# Edits to a nanobody against the 50S ribosomal protein L29

The target is the 50S ribosomal protein L29 from Chromatiaceae, possibly one domain of it.

Target sequence: MDKNDSTAEFDERKRQRIRLARLEADMAYFQARIELIGEANTNNRVAQRKAFNFLHKTVASKILKLKRRYSDLG

Starting nanobody, which serves as the first baseline: EVQLVESGGGQVETGGSLRLSCQASGSISSLYLMAWFRQRPGKEREFVATILRVSGTLTYGSSVKGRFTISRDNAKSTVYLQMNSLKPEDTAVYYCYAFKDDSDSWGQGTQVTVSS

Nothing here was made or tested in a laboratory: the structures are computed, and so is every effect on binding.

## D102T and D104E

Both edits fall in CDR3, one of the nanobody's three variable loops. In the baseline, binder D102 forms a salt bridge with the target's R33, while D104 only grazes the target's Q48. How would you describe the impact of D102T with D104E on binding?

Result: Negligible, most likely; the mutant is predicted to be about level, and the baseline stays. T102 has no charge and now just skims R33, but the longer E104 reaches Q48 with an H-bond. Perhaps the new contact makes up for the lost one.

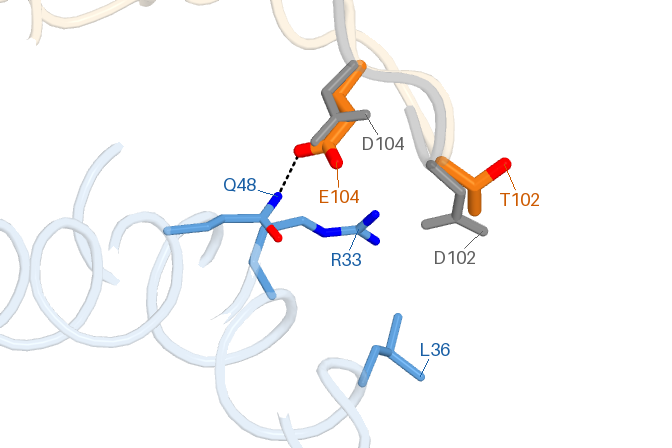
Close-up of D102T and D104E with the target's R33, L36 and Q48; the old side chains are gray, the new ones orange and the target's residues blue. Dashes in these pictures mark polar contacts in a single prediction; a bond that most other predictions lack is treated as absent in the text.

## D101W and D104M

This CDR3 mutant replaces two acids with bulky, mostly nonpolar side chains. In the baseline, D101 sits at the edge of the target's R33 and D104 at the edge of Q48, neither with a firm contact. Is the D101W and D104M mutant an improvement over the baseline for binding the target?

Result: No, it's predicted to be a step backward, and the baseline stays. The model gives no dependable placement for W101 or M104, so their contacts are unknown. One possible reason is that two negative charges disappear near a positively charged R33.

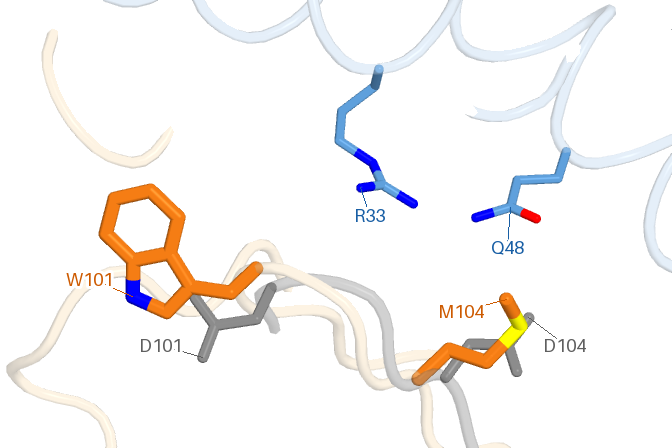
Close-up of D101W and D104M with the target's R33 and Q48.

## V54P and T57L

Both positions are in CDR2. V54 lies against the target's R22, A25 and D26, and its backbone H-bonds to D26. T57 rests on the target's K62. What happens to binding in the V54P and T57L mutant?

Result: It likely goes down, so the baseline is unchanged. Neither new residue is placed reliably. Proline is rigid and has no backbone N-H to offer, which may disturb the loop around position 54, though the two edits can't be separated here.

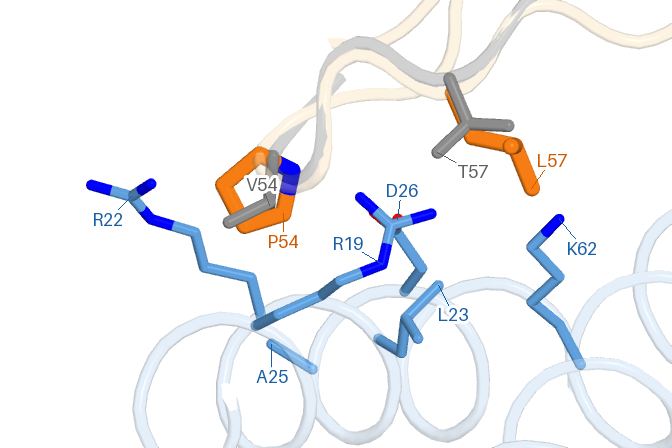
Close-up of V54P and T57L with the target's R19, R22, L23, A25, D26 and K62.

## L52Y and F99V

Here a CDR2 edit meets a CDR3 edit. L52 nestles against the target's D26 and F30, and F99 covers the target's Y29, R33 and F52. One side chain grows and the other shrinks. How does L52Y with F99V look for binding?

Result: Poor; binding is predicted to deteriorate by a large margin, and the baseline holds. The modelled pose is too uncertain to show what Y52 or V99 touches. V99 is much smaller than F and not aromatic, so it probably covers less of the target's surface.

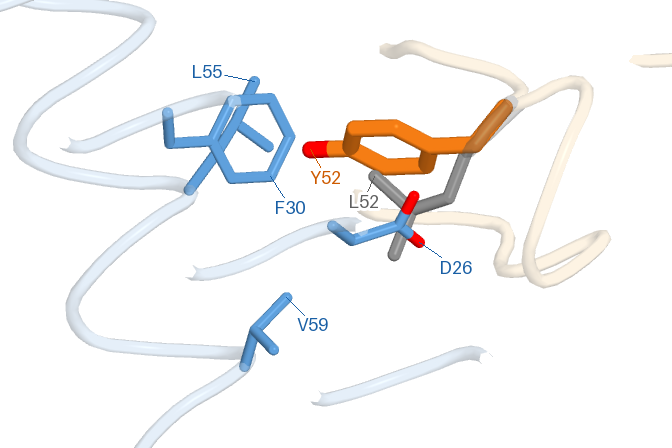
Close-up of L52Y with the target's D26, F30, L55 and V59.

## S55W and F99L

S55, in CDR2, touches the target's R22 and L23 and H-bonds to D26 through both its side chain and its backbone. F99, in CDR3, again starts against the target's Y29, R33 and F52. Would S55W with F99L make the binder better?

Result: Probably not; it looks far worse, and the baseline remains. The new residues have no trustworthy pose. W is far larger than S, so it may not fit where a small polar side chain sat beside D26, but F99L could share the blame.

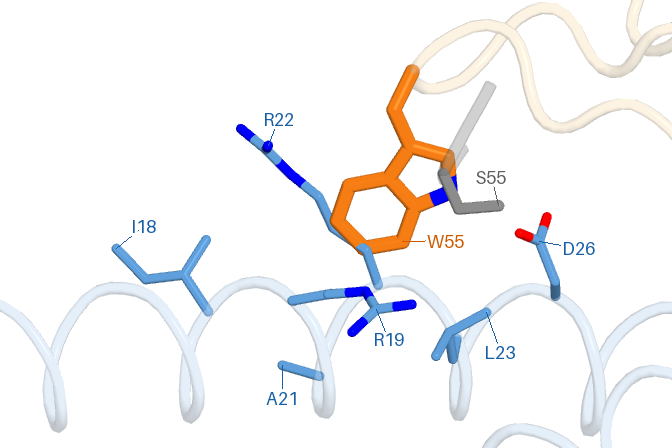
Close-up of S55W, laid onto the earlier design's pose, with the target's I18, R19, A21, R22, L23 and D26.

## L33V and S55N

L33, in CDR1, sits against the target's F30 and F52. S55 is the CDR2 residue with the paired H-bonds to D26. V is a slightly smaller nonpolar residue than L, and N is a larger polar one than S. If L33V and S55N were adopted, would they be worth keeping for binding purposes?

Result: No, binding is predicted to decline sharply with them, and the baseline is kept. The model leaves both new side chains unresolved. V33 has less surface to offer two aromatic rings, which may be part of the cause; the effect of N55 can't be told apart from it.

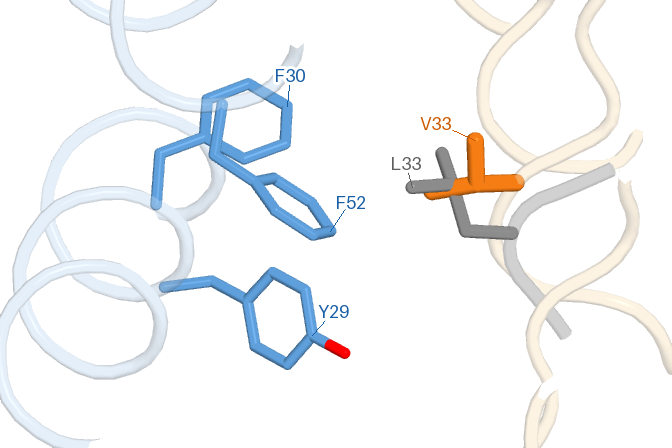
Close-up of L33V with the target's Y29, F30 and F52.

## L33F and Y97L

L33 still starts against the target's F30 and F52, and this time it becomes a larger aromatic residue. In CDR3, Y97 H-bonds to the target's Q48 and gives way to a nonpolar L. How would you describe the impact of L33F with Y97L on binding?

Result: Positive, most likely, and by a wide margin; this mutant becomes the baseline. F33 touches the target's Y29, F30, F52 and L55, while L97 trades its H-bond for plain contact with Q48. Binder D104 now H-bonds to Q48, and F99 touches Q48 instead of Y29. The wider aromatic surface at 33 probably helps, though Y97L came with it.

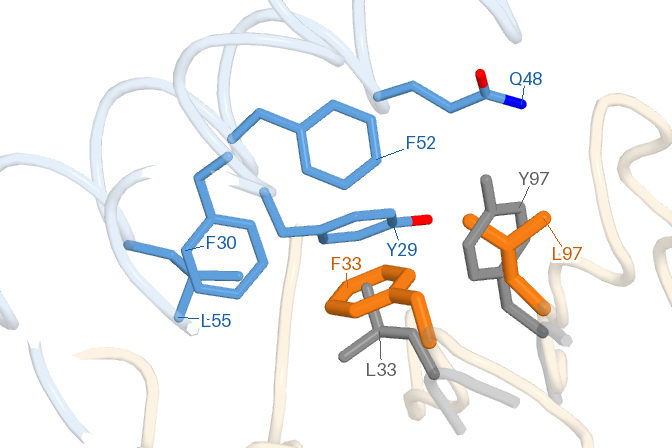
Close-up of L33F and Y97L with the target's Y29, F30, Q48, F52 and L55.

## F33I and V54G

The baseline now carries F33, which spans the target's Y29, F30, F52 and L55. V54 keeps its contacts with R22, A25 and D26 and its backbone H-bond to D26. Is the F33I and V54G mutant an improvement over the baseline for binding the target?

Result: No, it's predicted to be a long step backward, and the baseline stays. No reliable contacts can be read for I33 or G54. Both edits remove side-chain bulk, and I33 also lacks the aromatic ring, so the surface they cover probably shrinks.

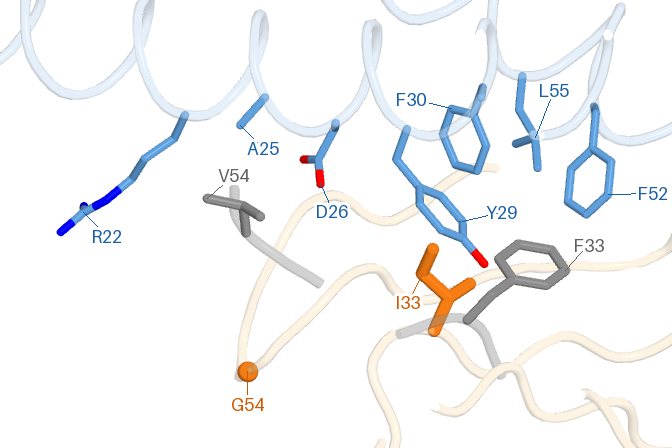
Close-up of F33I and V54G, laid onto the earlier design's pose, with the target's R22, A25, D26, Y29, F30, F52 and L55.

## T50I and R53M

Both edits are in CDR2. T50 rests on the target's L55, and R53 only brushes the target's D26. Each new side chain is nonpolar. What happens to binding in the T50I and R53M mutant?

Result: It likely goes down, and steeply, so nothing is carried forward. The model doesn't settle on a pose for either residue. A greasier residue at 50 might seem a good match for L55, so the contacts don't explain the drop; losing the positive charge of R53 near D26 is one possibility.

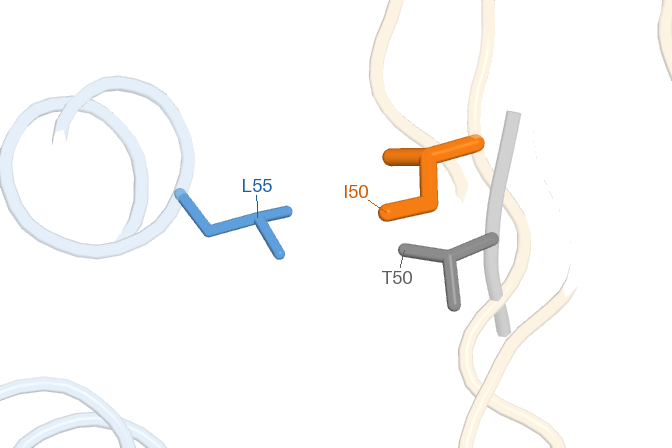
Close-up of T50I with the target's L55.

## R53L and T57R

R53 starts at the fringe of the target's D26, and T57 lies on the target's K62. The mutant removes a positive charge at one CDR2 position and adds one at another. How does R53L with T57R look for binding?

Result: Poor; binding is predicted to deteriorate badly, and the baseline holds. Neither L53 nor R57 has a dependable position. The charges suggest a reason: R57 would sit near K62, which is also positive, while L53 can't offer D26 an opposite charge.

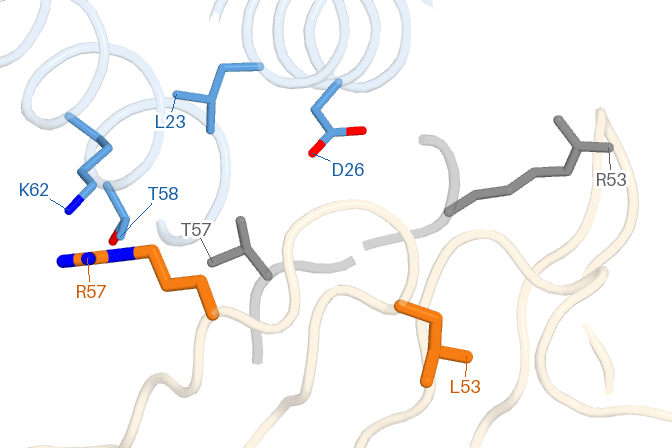
Close-up of T57R and R53L with the target's L23, D26, T58 and K62.

## S55N and F99L

S55 still holds the target's D26 by side chain and backbone and touches R22 and L23. F99 now lies against the target's R33, Q48 and F52. Would S55N with F99L make the binder better?

Result: Probably not; it looks far worse, and the baseline remains. N55 merely skims R22, and neighboring V54 loses its backbone H-bond to D26 and its contacts with R22 and A25. L99 keeps R33 and F52 but not Q48, and binder D101 gains a backbone H-bond to R33. The larger N may shift the loop away from D26.

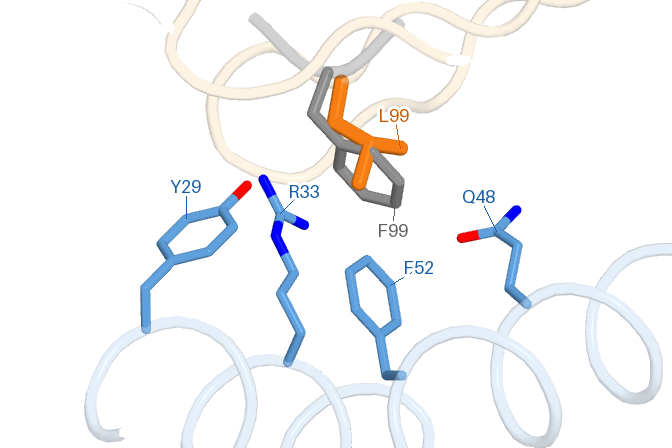
Close-up of F99L with the target's Y29, R33, Q48 and F52.

## R53I and L97I

R53 grazes the target's D26 from CDR2, and L97 touches the target's Q48 from CDR3. Both become I, which at position 97 has the same size as L but a different shape. If R53I and L97I were adopted, would they be worth keeping for binding purposes?

Result: No, binding is predicted to decline heavily with them, and the baseline is kept. I53 still only grazes D26, and I97 has no lasting contact with the target. Elsewhere, binder F33 leaves L55 and D102 loses its salt bridge with the target's R33. I97 may simply be the wrong shape for this spot.

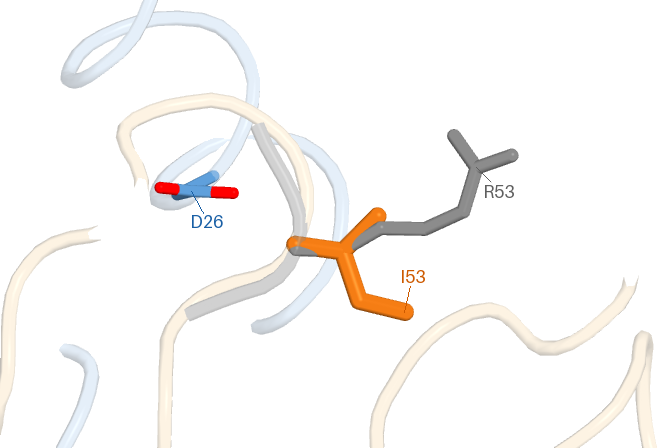
Close-up of R53I with the target's D26.

## L52M and S55F

In CDR2, L52 sits against the target's D26 and F30, while S55 touches R22 and L23 and H-bonds to D26. M is a flexible nonpolar residue, and F is a large aromatic one. How would you describe the impact of L52M with S55F on binding?

Result: Negative, most likely, and strongly so; the baseline stays. The new contacts can't be read with any confidence. F55 is bulky and can't form S55's side-chain H-bond to D26, which is a plausible cause, though L52M is not cleared by this mutant.

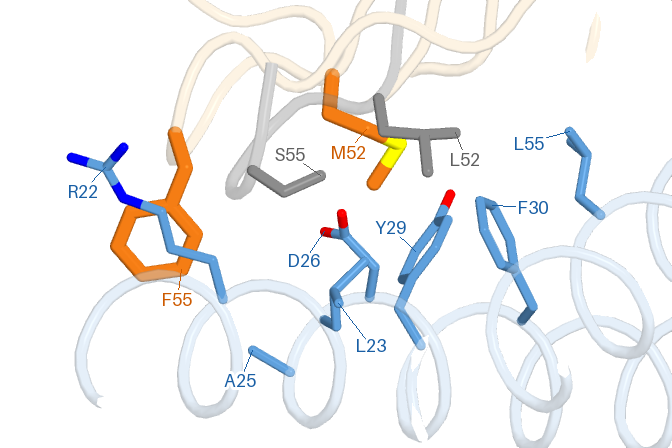
Close-up of L52M and S55F with the target's R22, L23, A25, D26, Y29, F30 and L55.

## Y32N and V54Y

Y32, in CDR1, touches the target's Y29. V54, in CDR2, lies on R22, A25 and D26 and H-bonds to D26 through its backbone. One position loses an aromatic ring and the other gains one. Is the Y32N and V54Y mutant an improvement over the baseline for binding the target?

Result: Yes, a predicted improvement, and it becomes the baseline. N32 still meets Y29, and Y54 keeps every contact V54 had, so the contact pattern doesn't explain the gain. Y54's larger side chain may cover those same residues more fully, but neither edit can claim the credit alone.

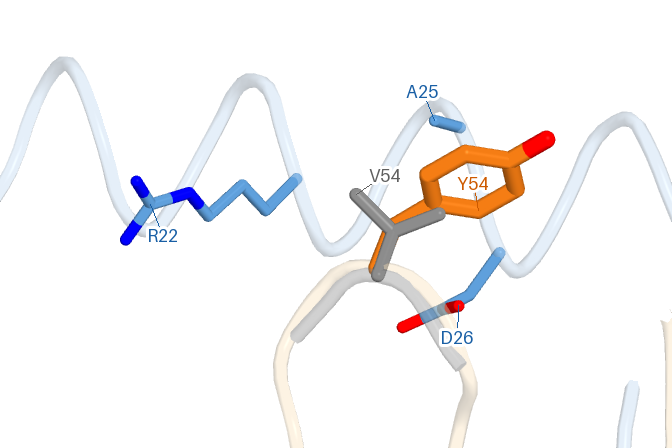
Close-up of V54Y with the target's R22, A25 and D26.

## R53L and Y54G

In the new baseline, R53 H-bonds to the target's D26 through its backbone. Its neighbor Y54 does the same and also covers R22, A25 and D26. What happens to binding in the R53L and Y54G mutant?

Result: It likely goes down, by a large amount, so the baseline is unchanged. The pose of L53 and G54 is unresolved. G54 has no side chain to lay over the target, which probably hurts, and R53L may add to the loss.

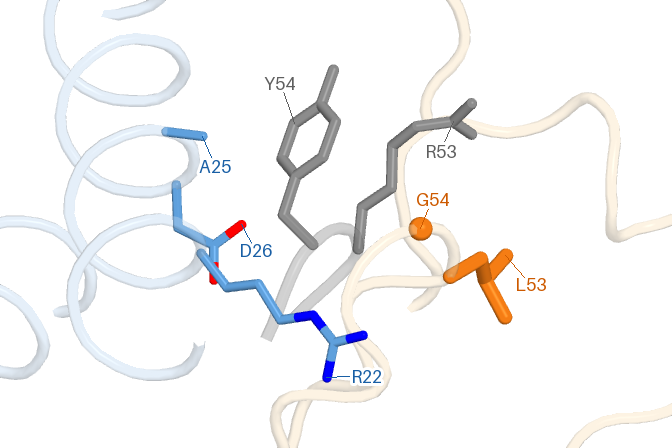
Close-up of Y54G and R53L with the target's R22, A25 and D26.

## F33R and S55D

Two charges enter the binder. F33 spans the target's Y29, F30, F52 and L55, and S55 touches R22 and L23 while H-bonding to D26 by side chain and backbone. How does F33R with S55D look for binding?

Result: Poor; binding is predicted to deteriorate greatly, and the baseline holds. Binder R33 keeps only Y29. D55 gains a salt bridge with the target's R19 but drops its side-chain H-bond to D26, keeping the backbone one. A charged residue is probably a poor substitute for F among aromatic and nonpolar neighbors.

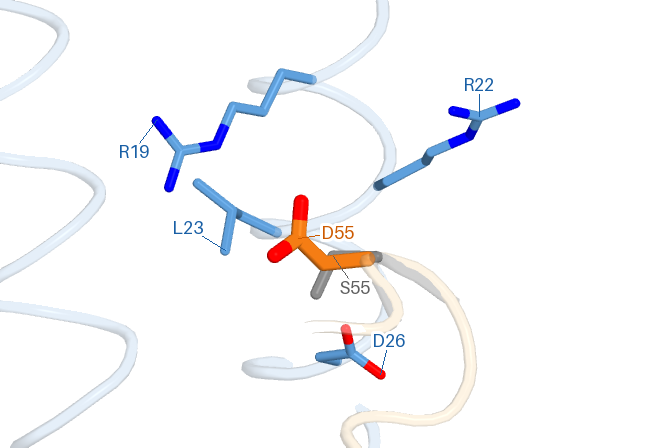
Close-up of S55D with the target's R19, R22, L23 and D26.

## N32Y and F33L

Both edits restore the starting CDR1 residues. N32 touches the target's Y29, and F33 covers Y29, F30, F52 and L55. Would N32Y with F33L make the binder better?

Result: Probably not; it looks far worse, and the baseline remains. Y32 still meets Y29, but L33 reaches only F30 and F52. The smaller, non-aromatic side chain at 33 likely accounts for some of the loss, with N32Y an unseparated partner.

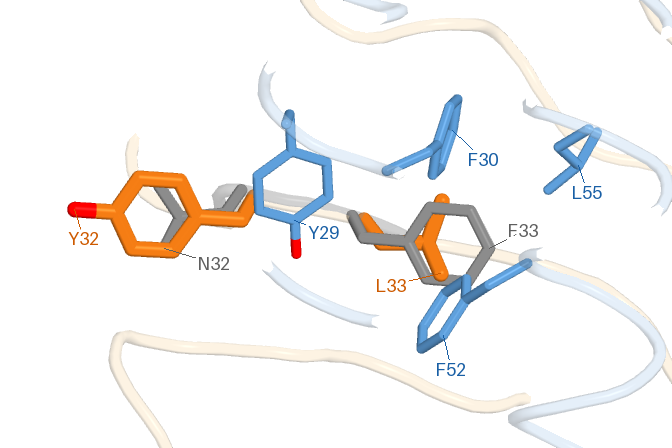
Close-up of F33L and N32Y with the target's Y29, F30, F52 and L55.

## N32Y and Y54G

N32 again starts against the target's Y29. Y54 lies over R22, A25 and D26, with its backbone H-bonded to D26. If N32Y and Y54G were adopted, would they be worth keeping for binding purposes?

Result: No, binding is predicted to decline with them, and the baseline is kept. Y32 keeps its contact with Y29. G54 retains the backbone H-bond but none of the side-chain coverage, and R53 loses its own backbone H-bond to D26. The missing side chain at 54 is the likeliest reason.

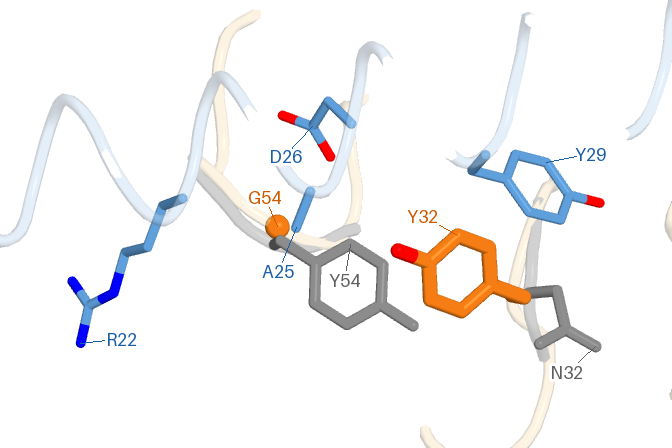
Close-up of Y54G and N32Y with the target's R22, A25, D26 and Y29.

## L52M and Y54R

L52 rests on the target's D26 and F30, and Y54 on R22, A25 and D26. Both replacements are long and flexible, and R54 brings a positive charge. How would you describe the impact of L52M with Y54R on binding?

Result: Negligible, most likely; the two designs are predicted to be about level, and the baseline stays. M52 adds V59 to its contacts, R54 keeps all of Y54's, and binder T59 gains F54, while R53 loses its backbone H-bond to D26. Small gains and losses may cancel.

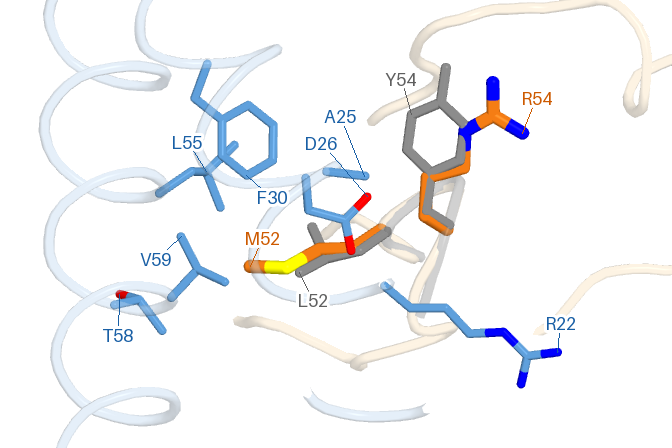
Close-up of L52M and Y54R with the target's R22, A25, D26, F30, L55, T58 and V59.

## The final design

The overall best is the Y32N and V54Y mutant, which also carries L33F and Y97L. It is predicted to bind far better than the starting nanobody.

Final sequence: EVQLVESGGGQVETGGSLRLSCQASGSISSLNFMAWFRQRPGKEREFVATILRYSGTLTYGSSVKGRFTISRDNAKSTVYLQMNSLKPEDTAVYYCLAFKDDSDSWGQGTQVTVSS

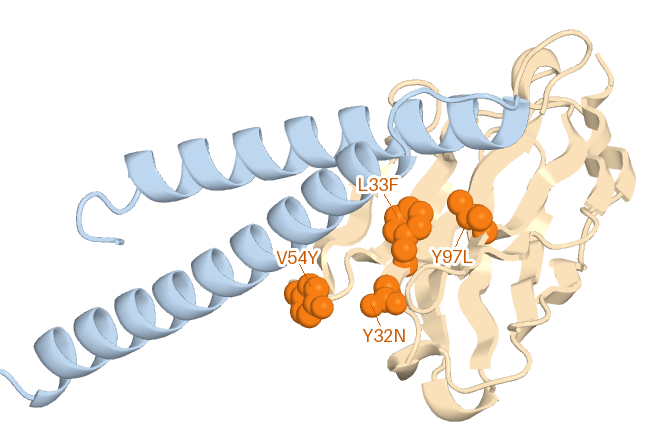
The whole final complex, with the target pale blue, the binder pale orange and the side chains that differ from the start shown as orange spheres.

## What this target wants from a binder

The predictions favor a large aromatic side chain at binder position 33, facing the target's Y29, F30, F52 and L55. F is in the best design, while every mutant with V, I, L or R put there falls far behind, always alongside a second edit.

At 55, they favor keeping the small, polar S beside D26. W, N, F and D all appear in much weaker mutants, again never alone. L52M is tolerated next to Y54R, which shifts some suspicion toward S55F in the earlier pair.

At 54, a side chain with reach is favored over the target's R22, A25 and D26: Y and R look similar, while G and P appear only in losing mutants. F99 is best left aromatic, since V and L both come with large losses. R53 and T57 are also safer unchanged, although no mutant isolates either one.

In CDR3, L97 appears to suit Q48 better than I. The acids near R33 and Q48 deserve care: D102T with D104E is tolerated, but D101W with D104M is not. The framework contacts, including E44 with the target's K50, were never varied, so their importance remains open.

Overall, the predictions favor broad aromatic contact at 33 and 99, a compact polar residue at 55 and good coverage around D26. They advise against shrinking the aromatics, putting charge at 33 or crowding position 55.